User: What surface does this nanobody cover on its target, an NlpC/P60 domain-containing protein from Chromobacteriaceae?

Target: MHATSEQINHMLALADAAGLHEACGVVLDSGRVYPCRNRSLLPAEYFELDPVDYAAAEQLGRVAGIWHSHPHGSAEPSWVDRAMCERTRLPWHIVSPGGGDYRYLEPSGWQAPLLGRPYCYGVFDCWELVRDWYRQERGMVLSRPPAAGEAGWSERGCNVIHDAATAMGFARHDGEPQAGDLAVFQMQSAVPNHLAVWLGDGRILHHLRDRPSETHVYGGYWARCMTGFWRYQG

Starting nanobody: EVQLVESGGGLVQPGRSLTLSCAASGFTISDYAMGWYRQAPGKQRELVAAISDGGTVYADSVKGRFTISRDNAKNSIYLQMNSLRPEDTALYYCARFKLSSRLFYFVWGQGTQVTVSS

The two are predicted to dock like this:
Amino acid sequence: MHATSEQINHMLALADAAGLHEACGVVLDSGRVYPCRNRSLLPAEYFELDPVDYAAAEQLGRVAGIWHSHPHGSAEPSWVDRAMCERTRLPWHIVSPGGGDYRYLEPSGWQAPLLGRPYCYGVFDCWELVRDWYRQERGMVLSRPPAAGEAGWSERGCNVIHDAATAMGFARHDGEPQAGDLAVFQMQSAVPNHLAVWLGDGRILHHLRDRPSETHVYGGYWARCMTGFWRYQG
Amino acid sequence: EVQLVESGGGLVQPGRSLTLSCAASGFTISDYAMGWYRQAPGKQRELVAAISDGGTVYADSVKGRFTISRDNAKNSIYLQMNSLRPEDTALYYCARFKLSSRLFYFVWGQGTQVTVSS
Repeated sequence: MHATSEQINHMLALADAAGLHEACGVVLDSGRVYPCRNRSLLPAEYFELDPVDYAAAEQLGRVAGIWHSHPHGSAEPSWVDRAMCERTRLPWHIVSPGGGDYRYLEPSGWQAPLLGRPYCYGVFDCWELVRDWYRQERGMVLSRPPAAGEAGWSERGCNVIHDAATAMGFARHDGEPQAGDLAVFQMQSAVPNHLAVWLGDGRILHHLRDRPSETHVYGGYWARCMTGFWRYQG
Repeated sequence: EVQLVESGGGLVQPGRSLTLSCAASGFTISDYAMGWYRQAPGKQRELVAAISDGGTVYADSVKGRFTISRDNAKNSIYLQMNSLRPEDTALYYCARFKLSSRLFYFVWGQGTQVTVSS
């Protein structure tokens, strides 16, 4: 017999069983808490729903929510949790073992501030910052290209930055830059590997790996790494 | 460039068989979960079968009749469809997906039509 009729107690029990790893799964429209094995290569920090477990859950009902645990600290949602709740367009349930802690999120249109973002490839990175700047400052929702979600592309020599810029509607611009143009950089790489928003006042807005998102005065090192400006065409 | 190209669809009589193929390029299929989804007119897209290193799963409506397989050397997945029924009529899509705390993302093919008609 399942341990409880209470969803939170079920999630907490699963989280306890996972020890120092994140537990995760889905909540079905019946209210059933369905565990998925965590297939992340870094399961103490991240989760990846086992695709076979996820598909099995889909056969039992409609997926109505995502759940996972914080094995360290509280169930307080991180900015990454909040951003991914918005992206999945599903409610998120977060539990923390040891204290019986629970937090609930639902999509609300939330966007993290443009500055001070923790770096998290695929969630908070240089091009997600561009997309959020355009949403905030221009009221525009830029496309998210399929290939951009795979880490390590620059080390493999893939020119994802140019492909992503093209897919988002930008083209190379040879004239004076203006606010909203992309500055594209190549930093110790065989291909371009970084981009920023040109703010129009001699500053760039960008998000480097392993740093908070920030603005920078353009010049020096950045000018030496510059490969060109790209402008939104439509 | 990541691409999924389906083939093998067509018009068949009930009770007959078809094999769908999906050739993947731009990535290695063994690194991802891969699946077949279908969408009948006026209905939502639904899972038919999925395959990963962790095994396979099938929709209840196709269990015992359909078999998903993959060939890593050809970077392709297949769907063997036996004992076809009119309700299997749909546009069949190949998909690549990964469902993590940092990426909730599907790549879709263009689809191949399967029509089962007496």

Reply: It mainly covers a target loop, Tyr46 to Asp50, and the following helix, Pro51 to Gln59. The binder's CDR3 runs along the loop, while CDR1, CDR2 and the framework meet the helix. Numbering is sequential along each chain. All structures and binding outcomes here are computed, not measured.

User: What is the verdict on L99Q/L103V?

Reply: Very unfavourable; predicted binding drops sharply. In CDR3, Leu99 lies against target Leu49 and Tyr54 and shares a backbone hydrogen bond with Leu49, while Leu103 grazes target Met84. The variant has no reliable pose. Polar glutamine may suit that hydrophobic patch poorly, but neither mutation is tested alone.

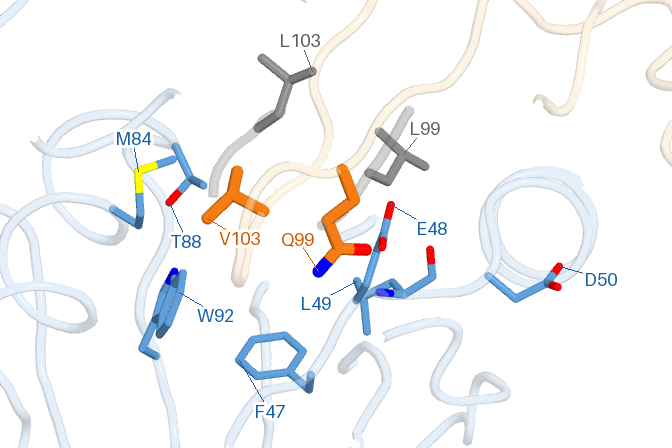
L99Q/L103V near target Leu49 and Met84, with old side chains gray, new ones orange and target residues blue. Dashes in these pictures mark polar contacts in a single prediction; the text counts only contacts that most of the models share.

User: Is binding lost with S101R?

Reply: Predicted binding declines. The binder's Ser101 hydrogen-bonds to the backbone of target Phe47 through both its backbone and its hydroxyl. Arginine lacks that short polar group and may be too bulky, though its placement is uncertain.

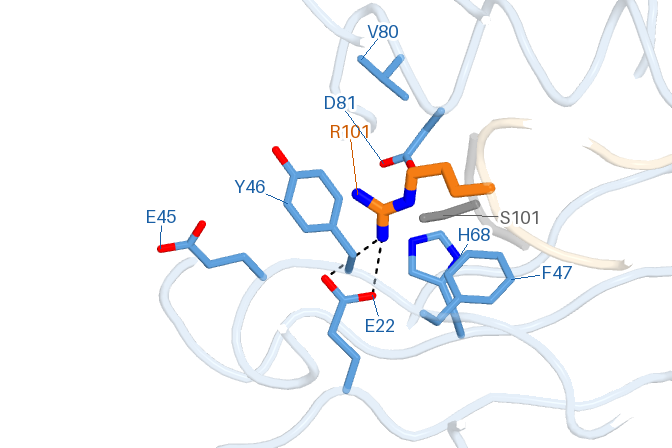
S101R with target Tyr46, Phe47 and Val80.

User: Does V57L strengthen or weaken binding?

Reply: It is predicted to weaken it. Val57 in CDR2 rests on Ala55 of the target helix. Leucine may be too long there, but there is no dependable model to confirm it.

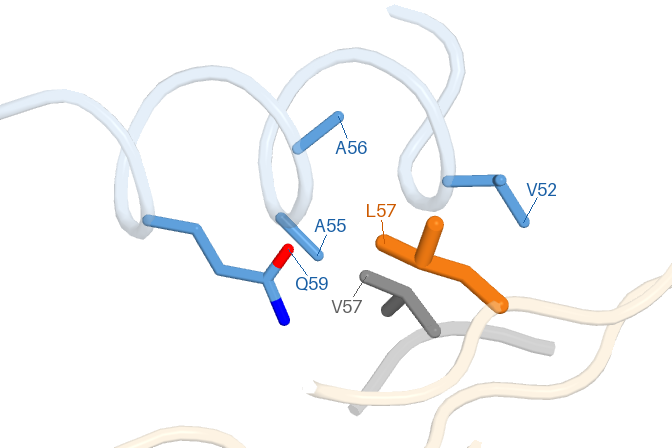
V57L with target Val52, Ala55 and Gln59.

User: Would K98L hurt how the binder sticks?

Reply: Yes, it's predicted to hurt. Lys98 in CDR3 lies against target Glu48, so leucine plausibly removes a helpful positive charge beside an acid. The variant's pose is unresolved.

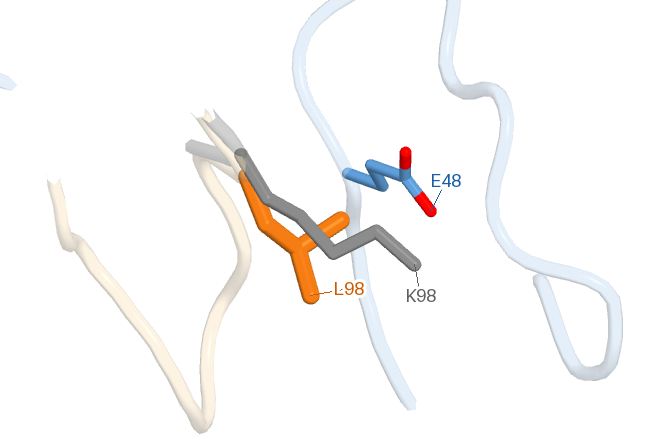
K98L with target Glu48.

User: How would you judge G54S/F104W?

Reply: Very favourable; predicted binding rises greatly, and this becomes the working design. In CDR2, Gly54 only brushes target Arg39 and Val52, whereas serine hydrogen-bonds to Asp50. In CDR3, Trp104 keeps phenylalanine's contacts with target Leu49, Ile66 and Thr88 and adds Tyr54, suggesting that the larger ring fills this patch better. Framework Leu47 also gains contact with target Gln59. The credit cannot be divided between the mutations.

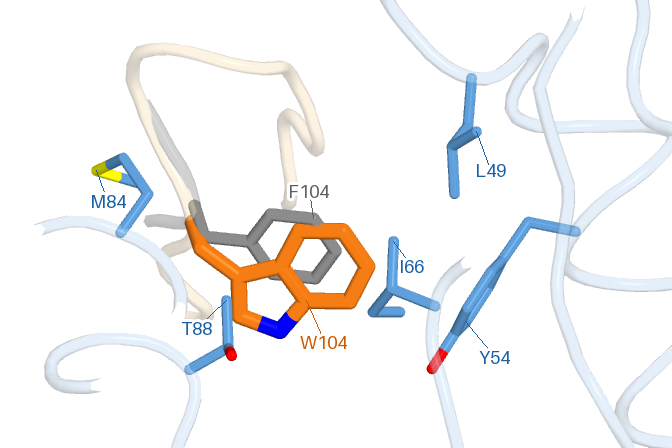
F104W with target Leu49, Tyr54, Ile66 and Thr88.

User: Does S101Y cost any binding?

Reply: Yes, modelled binding falls below the working design's. Tyrosine keeps the backbone pairing with target Phe47 and reaches Tyr46 and Cys120, but serine's side-chain hydrogen bond disappears. Binder Arg102 loses target Tyr46, while binder Val57 gains Val52. The added packing apparently cannot replace what serine provides.

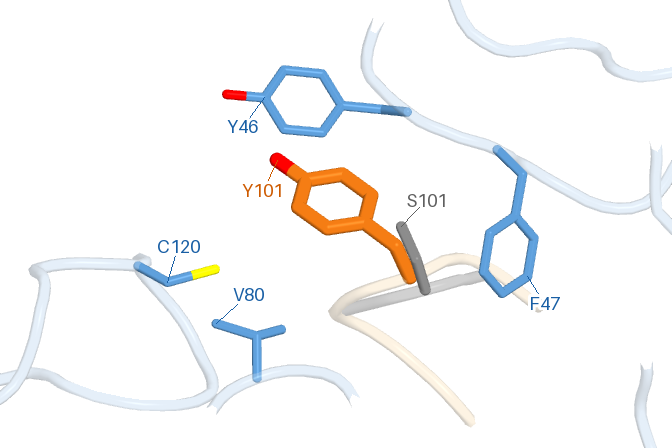
S101Y with target Tyr46, Phe47 and Cys120.

User: Is S100M likely to bind more tightly or more weakly?

Reply: Much more weakly, by prediction. Ser100 touches target Glu48 and sits between the CDR3 residues that pair with the target's backbone. There may be little room for methionine, and the variant cannot be placed with confidence.

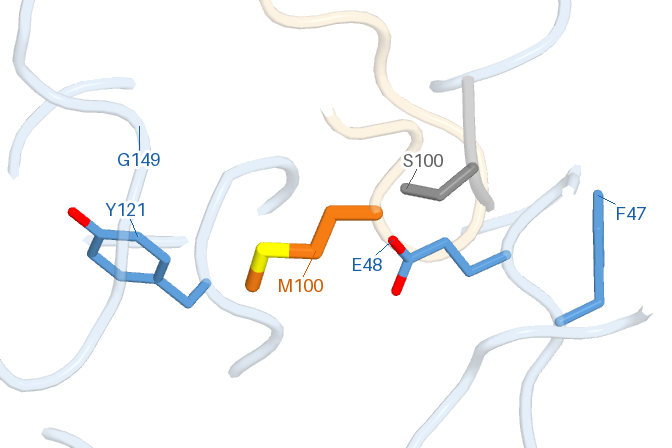
S100M with target Phe47, Glu48 and Tyr121.

User: Would A59Y/R102Y harm binding?

Reply: Yes, it's expected to. In CDR2, Tyr59 presses on target Gln59, which alanine only skims. Binder Tyr58 gains a backbone hydrogen bond to that glutamine, while binder Leu47 loses touch with it. In CDR3, Tyr102 meets target Tyr46 and Cys120 as arginine does. These contacts don't clearly explain the decline or single out either mutation.

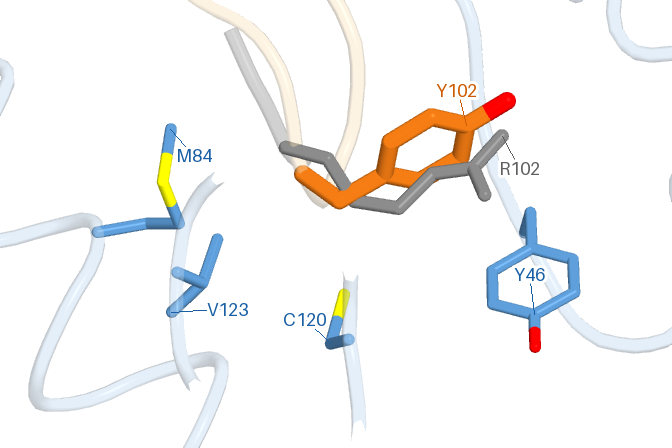
R102Y with target Tyr46, Cys120 and Val123.

User: What verdict would you give F106M?

Reply: Strongly unfavourable; computed binding falls a long way. Phe106 in CDR3 lightly touches target Tyr54, and methionine makes no lasting contact. So small a change hardly explains the drop, though the ring may help shape CDR3.

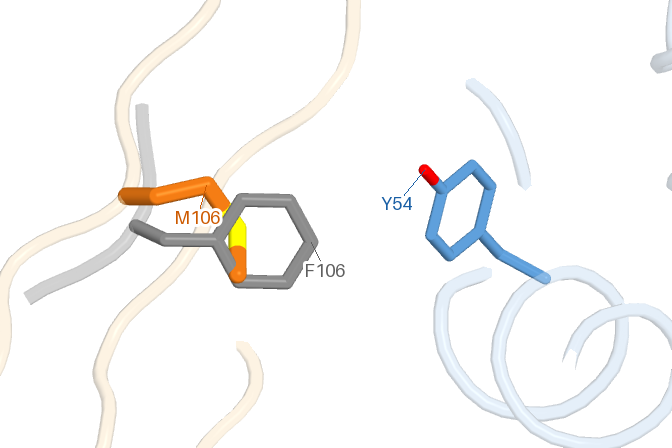
F106M with target Tyr54.

User: Is binding lost with G55F/F106S?

Reply: Yes, predicted binding declines steeply, with no trustworthy pose. Gly55 in CDR2 just reaches target Val52, so a ring could crowd that spot, while serine removes the binder's ring beside target Tyr54. Either could be responsible, although F106M also suggests that Phe106 matters.

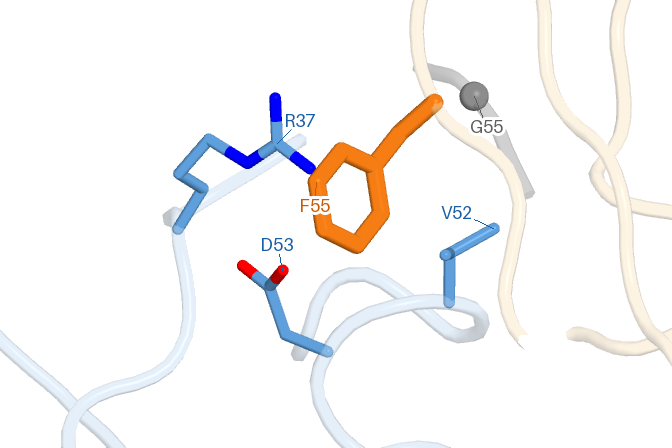
G55F with target Arg37, Val52 and Asp53.

User: Does Y105D strengthen binding or weaken it?

Reply: It is predicted to strengthen it, and joins the working design. Tyr105 in CDR3 has no stable target contact, and aspartate only grazes target Ala147. Elsewhere, binder Val2 gains packing on target Pro146, and binder Val57 on target Val52. The benefit may be indirect, through how the nanobody sits.

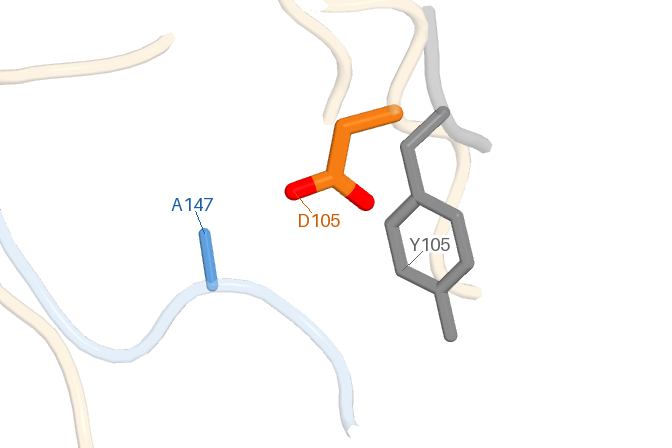
Y105D with target Ala147.

User: Would S100V hurt the interaction?

Reply: Yes, it's predicted to hurt badly. The binder's serine fits against target Glu48, while the valine variant has no convincing pose. As with methionine, a larger, nonpolar side chain seems poorly tolerated.

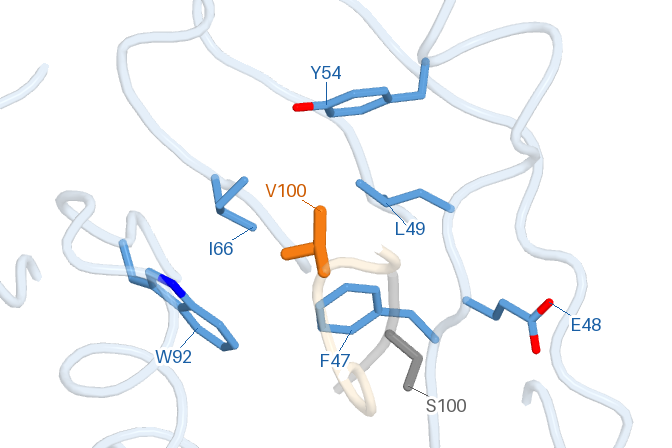
S100V laid onto the earlier design's pose, with target Phe47, Glu48 and Leu49.

User: How do you rate S54K/S101T?

Reply: Very unfavourable; predicted binding goes far down. Binder Lys54 gives up the hydrogen bond to target Asp50 and lies against Arg39, where like charges may repel. Binder Thr101 keeps serine's hydrogen bonds to target Phe47 and adds contact with Tyr46. That makes lysine the likelier cause, but threonine cannot be cleared.

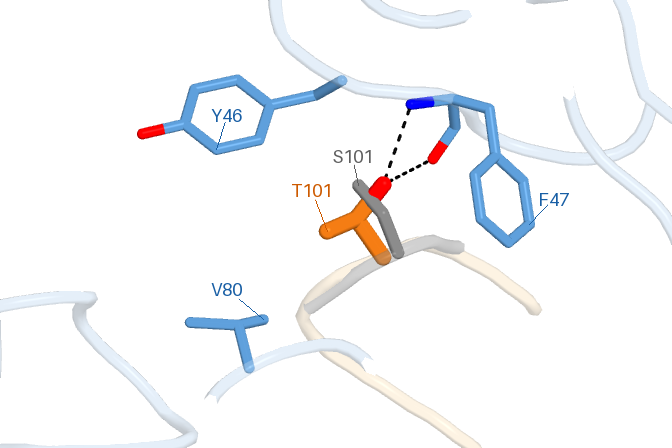
S101T with target Tyr46, Phe47 and Val80.

User: Is any binding lost with S52A?

Reply: No, a gain is predicted, and the working design takes it on. Ser52 in CDR2 only skims target Pro51 and Val52, whereas alanine settles against Pro51, and binder Val57 picks up target Ala55. A methyl group probably suits the nonpolar proline ring better than a hydroxyl does.

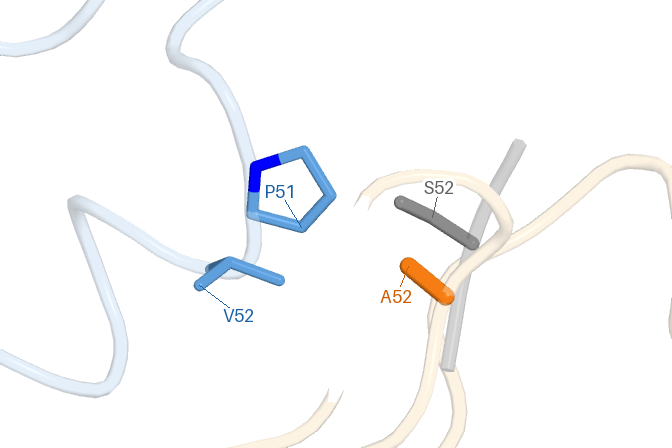
S52A with target Pro51 and Val52.

User: Should A33F make binding stronger or weaker?

Reply: Far weaker, according to the prediction. In CDR1, phenylalanine contacts target Pro51 as Ala33 does, but binder Ala52 loses its hold on that proline. The ring may crowd its neighbour away.

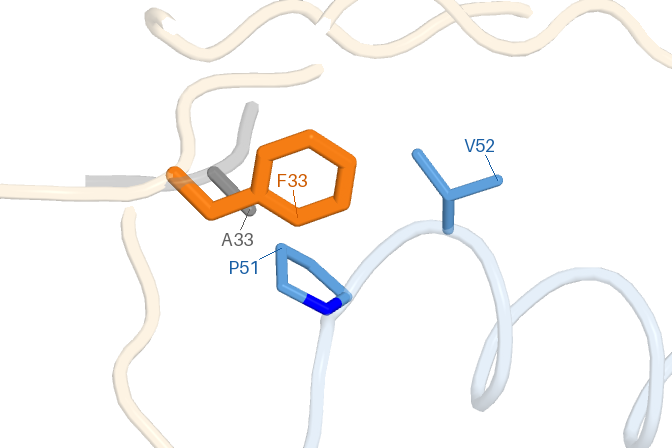
A33F with target Pro51 and Val52.

User: Would G26F hurt binding?

Reply: No, the prediction shows no real effect, so the working design stays as it is. Gly26 in CDR1 brushes target Ala148, and phenylalanine finds no consistent partner. Binder Arg96 loses a hydrogen bond to the backbone of target Ala147, and binder Val107 loses contact with Pro146, apparently at little cost.

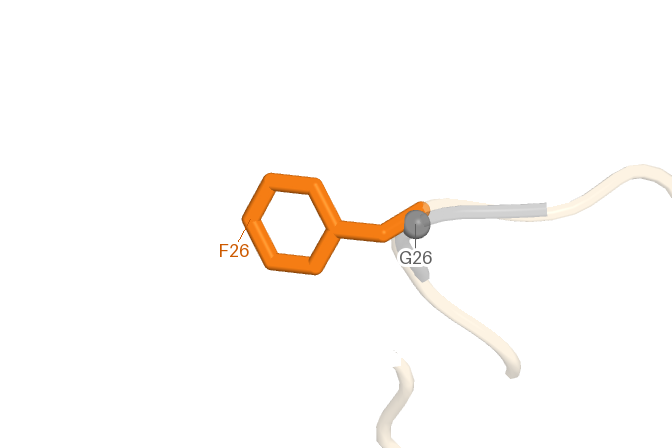
G26F, with no target residue close enough to draw.

User: Which design ranks highest overall?

Reply: The one carrying S52A/G54S/F104W/Y105D, which has a confidently modelled interface and is predicted to bind far better than the start.

Its sequence: EVQLVESGGGLVQPGRSLTLSCAASGFTISDYAMGWYRQAPGKQRELVAAIADSGTVYADSVKGRFTISRDNAKNSIYLQMNSLRPEDTALYYCARFKLSSRLWDFVWGQGTQVTVSS

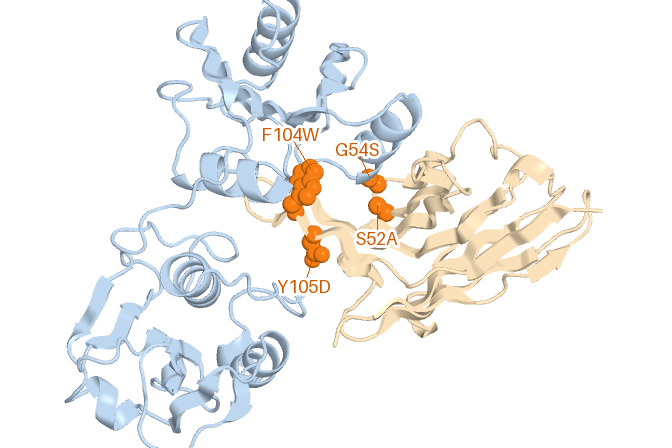
The whole final complex, with the target pale blue, the binder pale orange and side chains that differ from the start as orange spheres.

User: What does this target want from a binder?

Reply: The predictions favor a CDR3 that pairs backbone to backbone with target Phe47 and Leu49. That stretch of the binder does best with positive Lys98 beside target Glu48, hydrophobic Leu99, and small, polar serines at 100 and 101. Aromatic Trp104 and Phe106 gather around target Tyr54, and Ser54 hydrogen-bonds to target Asp50, though Ser54 and Trp104 are supported only as a pair. At binder position 105, aspartate is preferred to tyrosine.

Against the target helix, the predictions favor compact nonpolar side chains: binder Ala33 and Ala52 on Pro51, and binder Val57 on Val52 and Ala55. They argue against adding bulk at binder positions 33, 57, 100 or 101, removing the charge at 98 or the ring at 106, and, less certainly, placing lysine at 54 beside target Arg39.